# Editing a minibinder against a Veronia Ig-like protein

The target is a bacterial Ig-like domain-containing protein from Veronia, possibly a single domain of it.

Target sequence: MKKFVTTAAMILASTFAFSASALDMKVIPNSGSAWVEVHNNGVPVAGATVTVDGNSYTTPESGLLFVRISDDEDDRYVFTAEDMAGNKVSKTRLVYKD

Starting binder sequence: SLELPVEVFVEVALKRGKTPEDVLKDKALRNEAIDKMYDYLKKEGGGFSPTKRDINDFIRNSGDEILEAASRLFAAELAQ

Co-folded model of the target and the binder:
Amino acid sequence: MKKFVTTAAMILASTFAFSASALDMKVIPNSGSAWVEVHNNGVPVAGATVTVDGNSYTTPESGLLFVRISDDEDDRYVFTAEDMAGNKVSKTRLVYKD
Amino acid sequence: SLELPVEVFVEVALKRGKTPEDVLKDKALRNEAIDKMYDYLKKEGGGFSPTKRDINDFIRNSGDEILEAASRLFAAELAQ
């Protein structure tokens, strides 16, 4: 609620006309889990679908997700983000089970 | 665009009369920031609810990036 920037600032940050550059995703693995951040030219992308280990998640307004990898194995997992326009990006990251 | 942790760092810094660097380096201020992030993500997150340890590890791994963005926002807030 105290996040007053949600109404006014969001309109400005949505100006996408400058670039058609690809969707970007940052994956930060952490002990059987990962933080996933989705943006386009530095602007957070809400409503993007992130798929990893057979599960799908939707990015919130911040563009930041926390996901858990349910498998018990240390392994390389492919993270795929798709925005509403159909743009896709994939990254493979090693996720350790500590 | 680490929006949530950046906003929380600035909020704690302003509230306590400190800086975002203090929030990163001082355990008590850092824990206050972690608590705020925890509550927000528990309520607003799109995935799993992280533990406070998960958030602490995130801040440790992304601390420089958070600090750079938070320092810019903090300076802008003080200039108003």

All structures and outcomes here are computed predictions, untested by experiment.

## Design 1: G47F and S49F

Q: If the binder carried G47F and S49F, would it be predicted to lose grip on the target?

A: Yes, its predicted grip loosens relative to the starting sequence, which stays the baseline. Binder Gly47 and Ser49, both in a loop, become bulky aromatics. Neither version has a reliable placement on the target, so contacts cannot explain the result.

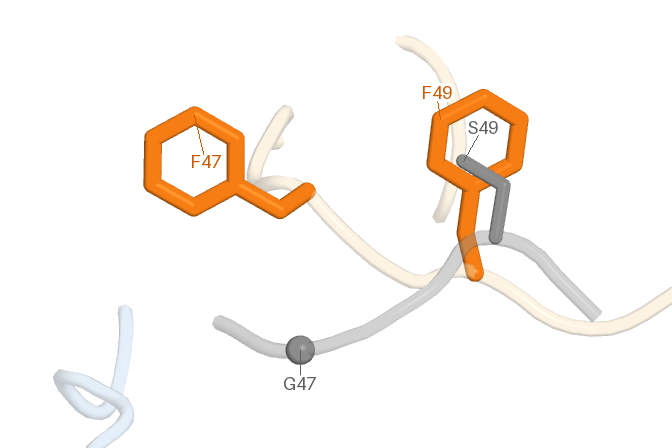
G47F and S49F with the old binder laid onto the new pose, old side chains gray and new ones orange; target residues, blue in close-ups, are too distant to appear. These views use one predicted model apiece and draw its polar contacts as dashes; the discussion ignores those that don't recur across predictions.

## Design 2: L2S and D54Q

Q: In your opinion, do L2S and D54Q push predicted affinity up or down?

A: Down, so neither is kept. The binder loses a hydrophobic side chain at loop residue Leu2 and a negative charge at Asp54 in helix 4. How it meets the target remains uncertain.

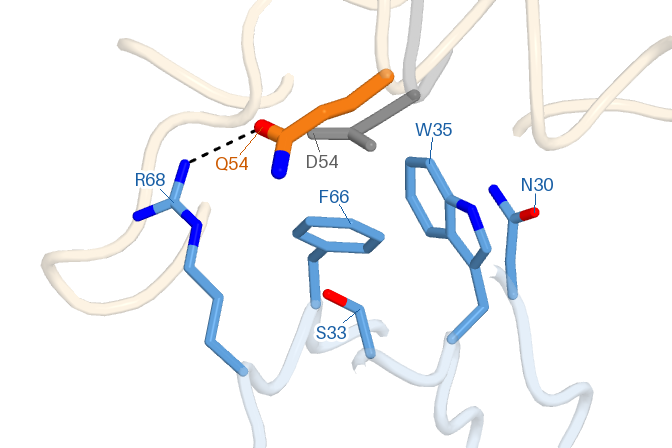
D54Q with target Asn30, Ser33, Trp35, Phe66 and Arg68.

## Design 3: L4Q, G46N and E65D

Q: Would L4Q, G46N and E65D help or hurt the modelled interaction?

A: Hurt, and the baseline stands. Binder Leu4 in helix 1 turns polar, loop residue Gly46 gains a side chain, and Glu65 in helix 4 shortens. There are no dependable contacts to compare.

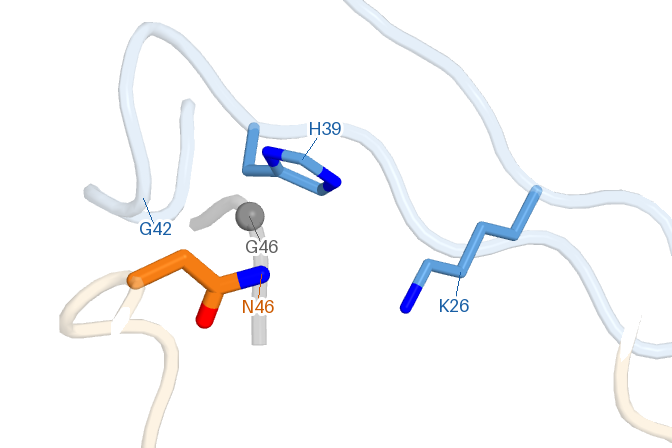
G46N with target Lys26, His39 and Gly42, the old binder laid onto the new pose.

## Design 4: L2V and N61E

Q: Would a variant with L2V and N61E be expected to lose grip?

A: Yes, its expected grip slackens, and both edits are dropped. Binder Leu2 becomes a smaller valine, while Asn61 in helix 4 becomes acidic. With no settled pose, the cause is unclear.

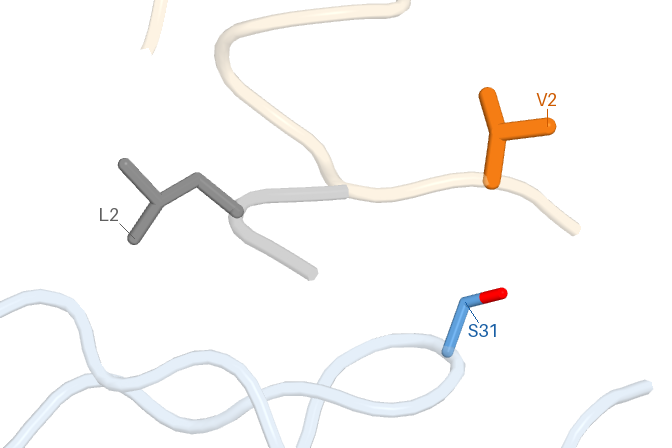
L2V with target Ser31, the old binder laid onto the new pose.

## Design 5: E44T

Q: Which way do you think E44T moves computed affinity, up or down?

A: Down, so binder Glu44 stays. Threonine removes a charge from helix 3 and generally suits helices less well. Either might matter, but the binder's position is too uncertain to say.

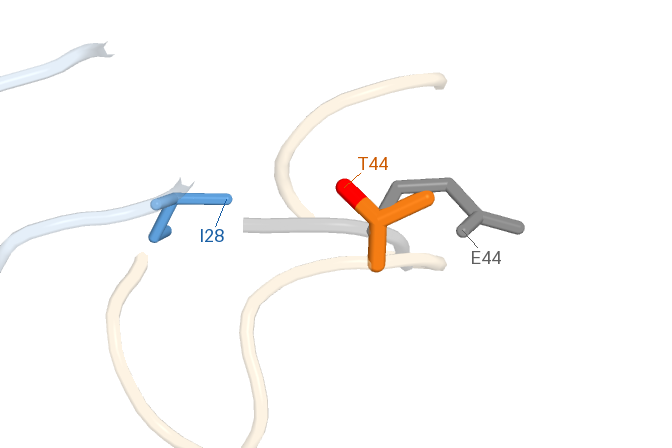
E44T with target Ile28, the old binder laid onto the new pose.

## Design 6: D54T and F58P

Q: Would D54T and F58P help or hurt predicted binding?

A: Hurt, and the pair is set aside. Both sit in binder helix 4, where threonine removes a charge and proline may break the backbone hydrogen bonding. That is inference from chemistry, without a trustworthy interface to support it.

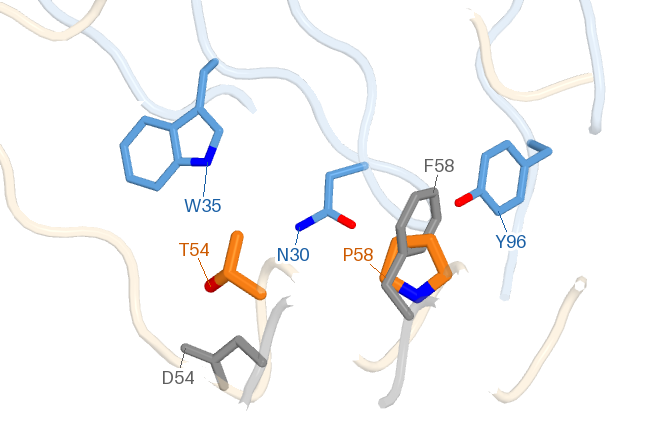
D54T and F58P with target Asn30, Trp35 and Tyr96, the old binder laid onto the new pose.

## Design 7: F48W, I55F and F58I

Q: If F48W, I55F and F58I were made, would the modelled grip loosen?

A: Yes, it loosens in the model, leaving the baseline unchanged. Binder loop residue Phe48 gets a larger ring system, while helix 4 gains a ring at position 55 and loses one at 58. No clear binding arrangement emerges.

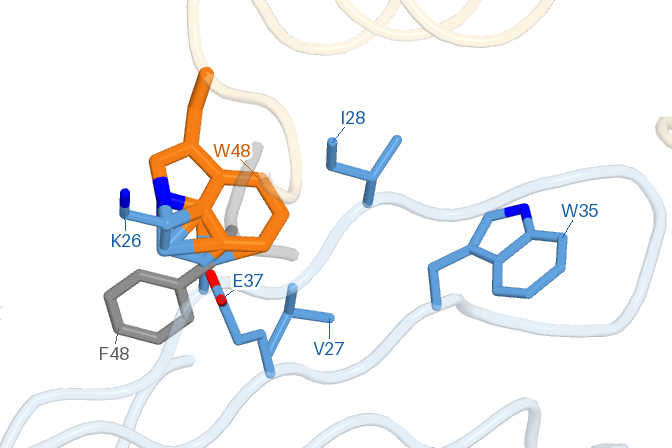
F48W with target Lys26, Ile28, Trp35 and Glu37, the old binder laid onto the new pose.

## Design 8: F48L and F58P

Q: What is your guess for F48L with F58P: is predicted affinity up or down?

A: Down, and neither carries forward. The binder gives up aromatic rings in its loop and in helix 4. Proline may again disturb the helix, though its effect is not isolated and the pose is unresolved.

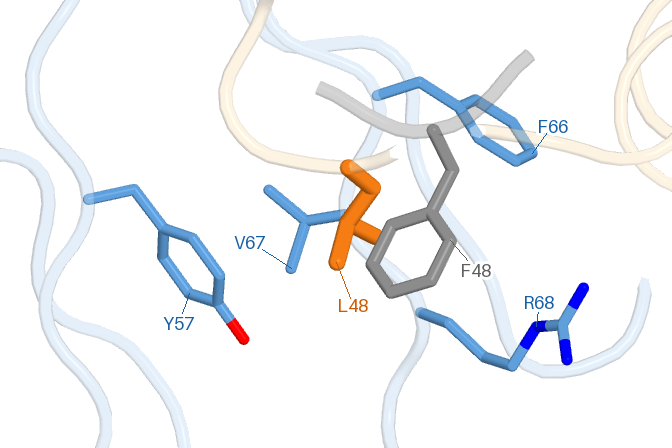
F48L with target Tyr57, Phe66, Val67 and Arg68.

## Design 9: L2K and S49N

Q: Would L2K and S49N help or hurt the computed interaction?

A: Hurt, so the baseline holds. In the binder's loops, Leu2 becomes positively charged and Ser49 becomes a larger amide. Neither version docks convincingly enough to suggest a reason.

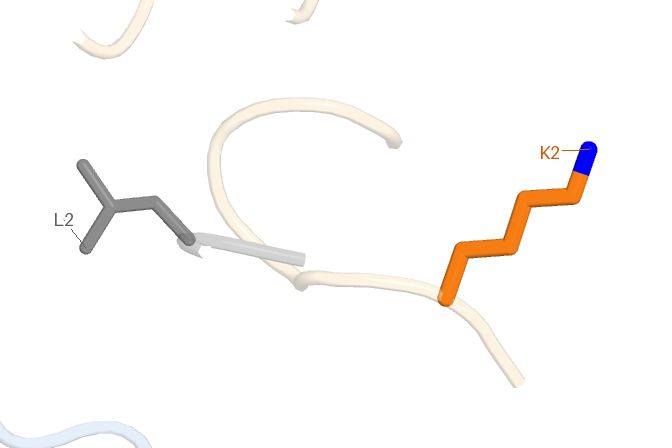
L2K with the old binder laid onto the new pose and no target residue near enough to draw.

## Design 10: L41I and P50A

Q: With L41I and P50A, would the binder be predicted to lose its hold?

A: Yes, its predicted hold weakens, and the starting sequence remains the baseline. Binder Leu41 in helix 3 becomes a residue branched nearer the backbone, and the loop loses the rigidity of Pro50. Contacts are too uncertain to interpret.

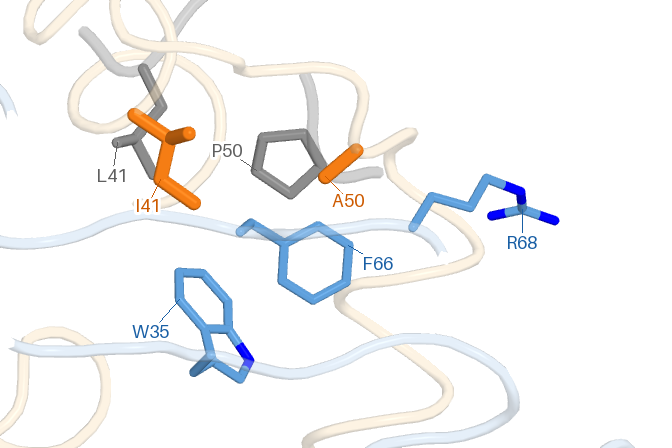
P50A and L41I with target Trp35, Phe66 and Arg68.

## Design 11: F58L

Q: Would you say F58L pushes predicted affinity up or down?

A: Up, by a large margin, and this becomes the baseline. With Phe58 the binder has no reliable placement. With Leu58 it takes a defined pose, and that helix 4 side chain rests against target Ile28 and Trp35.

The edit comes alone, so it earns the credit. Leucine is hydrophobic like phenylalanine but smaller and more adaptable, and plausibly fits beside the target's tryptophan where a rigid ring cannot. The earlier proline and isoleucine variants suggest that smaller size is not enough, although they carry other edits too.

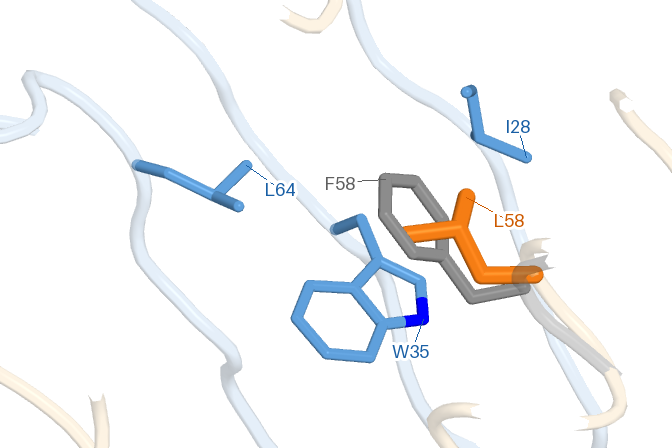
F58L with target Ile28, Trp35 and Leu64.

## Design 12: F48P

Q: Would F48P help or hurt the modelled interaction?

A: Hurt, so binder Phe48 is retained. It lies against target Tyr57, Phe66, Val67 and Arg68, and its backbone hydrogen-bonds to that of Phe66. Pro48 keeps only the contacts with Tyr57 and Arg68. Binder Glu44 also loses its packing against target Pro60 and its hydrogen bonds to Ser62.

Proline has no aromatic ring or backbone NH and restricts the loop's shape. In this baseline, the disturbance appears to reach helix 3.

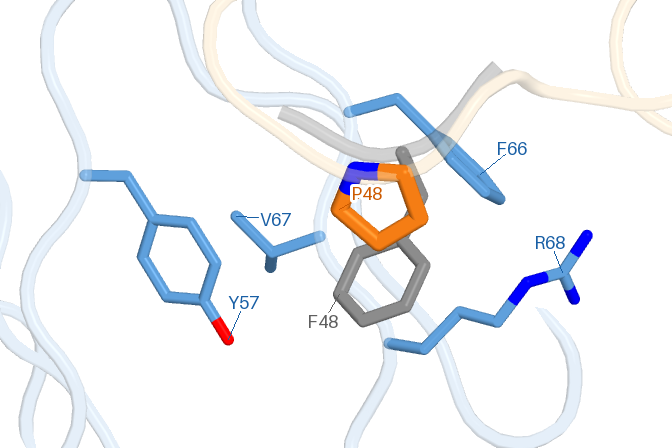
F48P with target Tyr57, Phe66, Val67 and Arg68.

## Design 13: E7A and K36F

Q: If the E7A and K36F variant were made, would it be expected to lose grip?

A: No, its expected grip tightens, and both edits join F58L in the baseline. Binder position 7 in helix 1 and position 36 in helix 3 make no consistent target contact before or after, so contacts do not explain the gain. Both edits exchange a charged side chain for a nonpolar one, and neither can be credited separately.

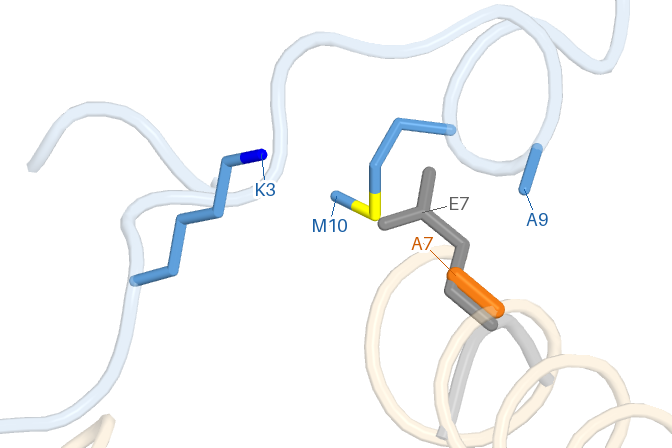
E7A with target Lys3, Ala9 and Met10.

## Design 14: S62E

Q: What is your view on S62E: does computed affinity go up or down?

A: Neither direction, it seems, and the edit is not kept. Binder Ser62 in helix 4 only grazes target Ile28, whereas the longer glutamate packs against it. A charged side chain is an indifferent partner for isoleucine, which may be why the added contact brings no clear benefit.

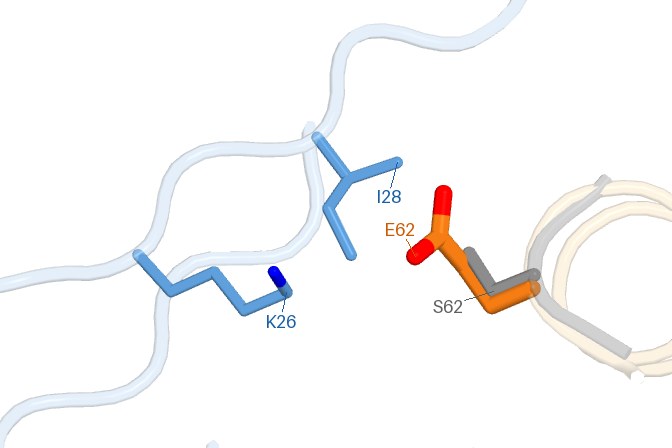
S62E with target Lys26 and Ile28.

## Design 15: E3A, S49Q and N61L

Q: Would E3A, S49Q and N61L help or hurt predicted binding?

A: Help, and all three enter the baseline. In binder helix 1, Ala3 keeps the backbone hydrogen bond to target Glu37 and the packing against Pro44 that Glu3 makes. In the loop, Ser49 brushes target Arg68, while Gln49 brushes Phe66 as well. In helix 4, Leu61 settles against target Asn30, which Asn61 hardly reaches.

Elsewhere, binder Leu4 and Tyr40 gain contact with target Val5, and binder Leu73 with target Ala8. Removing a negative charge near target Glu37 may ease repulsion, and the wider packing may contribute, but no edit is isolated.

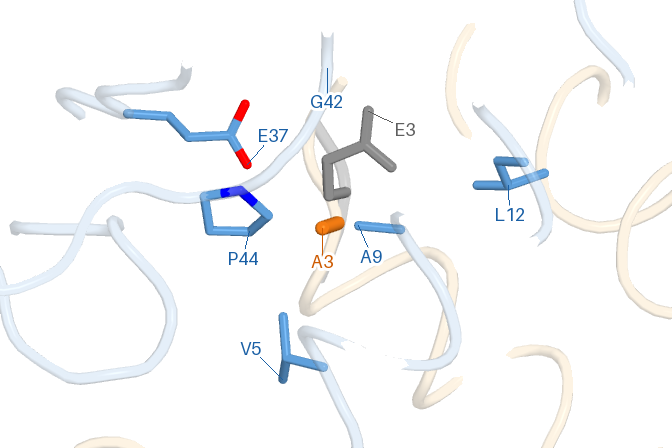
E3A with target Val5, Ala9, Leu12, Glu37, Gly42 and Pro44.

## Design 16: D54L

Q: Would a D54L variant lose grip in the model?

A: Yes, its modelled grip loosens greatly, and the baseline stands. Binder Asp54 in helix 4 packs against target Phe66 and forms a salt bridge with Arg68. With leucine, the binder no longer has a dependable pose. Leucine cannot pair with the arginine's positive charge, which suggests that the salt bridge helps anchor the interface. The earlier glutamine and threonine variants agree, although neither isolates this position.

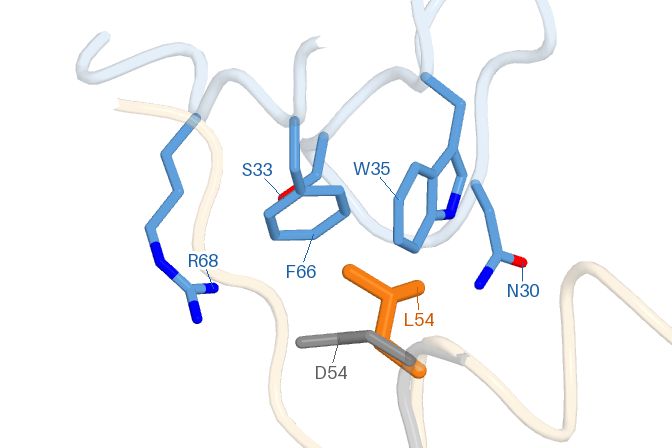
D54L laid onto the baseline's pose, with target Asn30, Ser33, Trp35, Phe66 and Arg68.

## Design 17: L2Y and L58I

Q: Do you expect L2Y and L58I to send predicted affinity up or down?

A: Down, sharply, so both leucines stay. Binder Leu2 lies against target Lys26 and Ile28, with a backbone hydrogen bond to Glu37, while binder Leu58 meets target Trp35. The variant cannot be placed with confidence. Tyrosine may be too bulky, or isoleucine's branching may suit the helix and the tryptophan poorly. Either edit, or both, could be responsible.

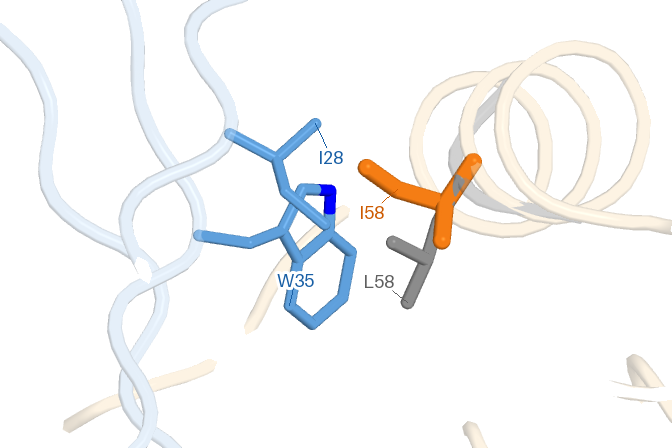
L58I laid onto the baseline's pose, with target Ile28 and Trp35.

## Design 18: F48P

Q: On the present baseline, would F48P help or hurt the predicted interaction?

A: Neither, really, and the baseline is unchanged. Binder Phe48 again contacts target Tyr57, Phe66, Val67 and Arg68, with a backbone hydrogen bond to Phe66. Pro48 keeps only Tyr57, so the local contacts do not explain the tolerance. Unlike in design 12, binder Glu44 shows no loss of contacts. Perhaps the edits adopted since then steady the interface enough to make this loop less important.

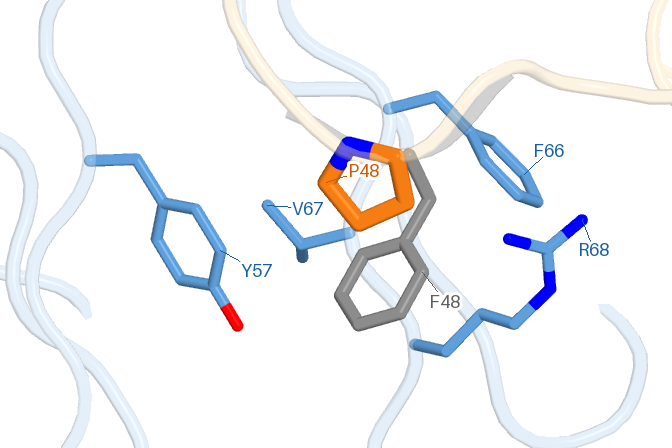
F48P beside target Tyr57, Phe66, Val67 and Arg68.

## The design with E3A, E7A, K36F, S49Q, F58L and N61L

Design 15 is the best overall. It has a confidently modelled interface and is predicted to bind far better than the starting sequence.

Its sequence: SLALPVAVFVEVALKRGKTPEDVLKDKALRNEAIDFMYDYLKKEGGGFQPTKRDINDLIRLSGDEILEAASRLFAAELAQ

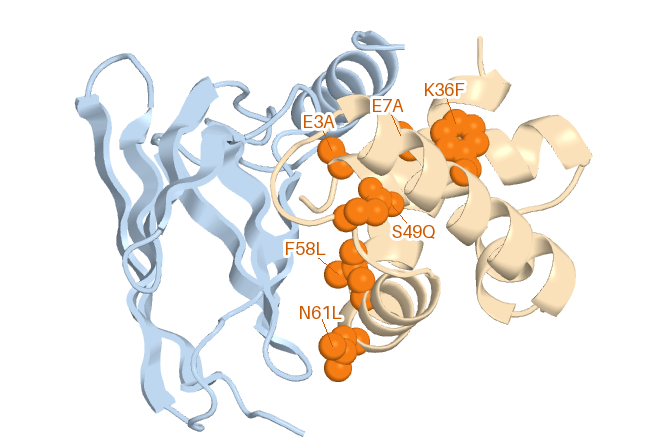
The whole complex, with the target pale blue, the binder pale orange and side chains that differ from the start as orange spheres.

## What this target wants from a binder

The predictions most clearly favor two residues in binder helix 4: leucine at 58 against target Trp35, and aspartate at 54 pairing with target Arg68. Binder Leu41, Pro50 and Ile55 add nonpolar packing around the same tryptophan. Further along helix 4, Asp57 hydrogen-bonds to target Asn30, Leu61 packs against it, and Glu65 forms a salt bridge with target Lys26.

In the favored pose, binder Leu2 and Ala3 offer backbone hydrogen bonds to target Glu37, and binder Glu44 hydrogen-bonds to the target loop at Glu61 and Ser62. Binder Phe48 covers the strand around target Phe66, though its importance depends on the surrounding sequence.

The target's helical segment meets mostly nonpolar binder residues: Ala7 and Phe36 at target Phe4, Leu4 and Tyr40 at target Val5, and Val6 and Leu73 at target Leu12. Their individual contributions are untested.

The predictions argue against phenylalanine at binder position 58, leucine in place of the charge at 54, and threonine at 44. More tentatively, because those edits come with others, they disfavor proline or isoleucine at 58 and replacing Leu2. Overall, they favor a well-fitted leucine beside the target's tryptophan and an acidic partner for its arginine over simply adding hydrophobic bulk.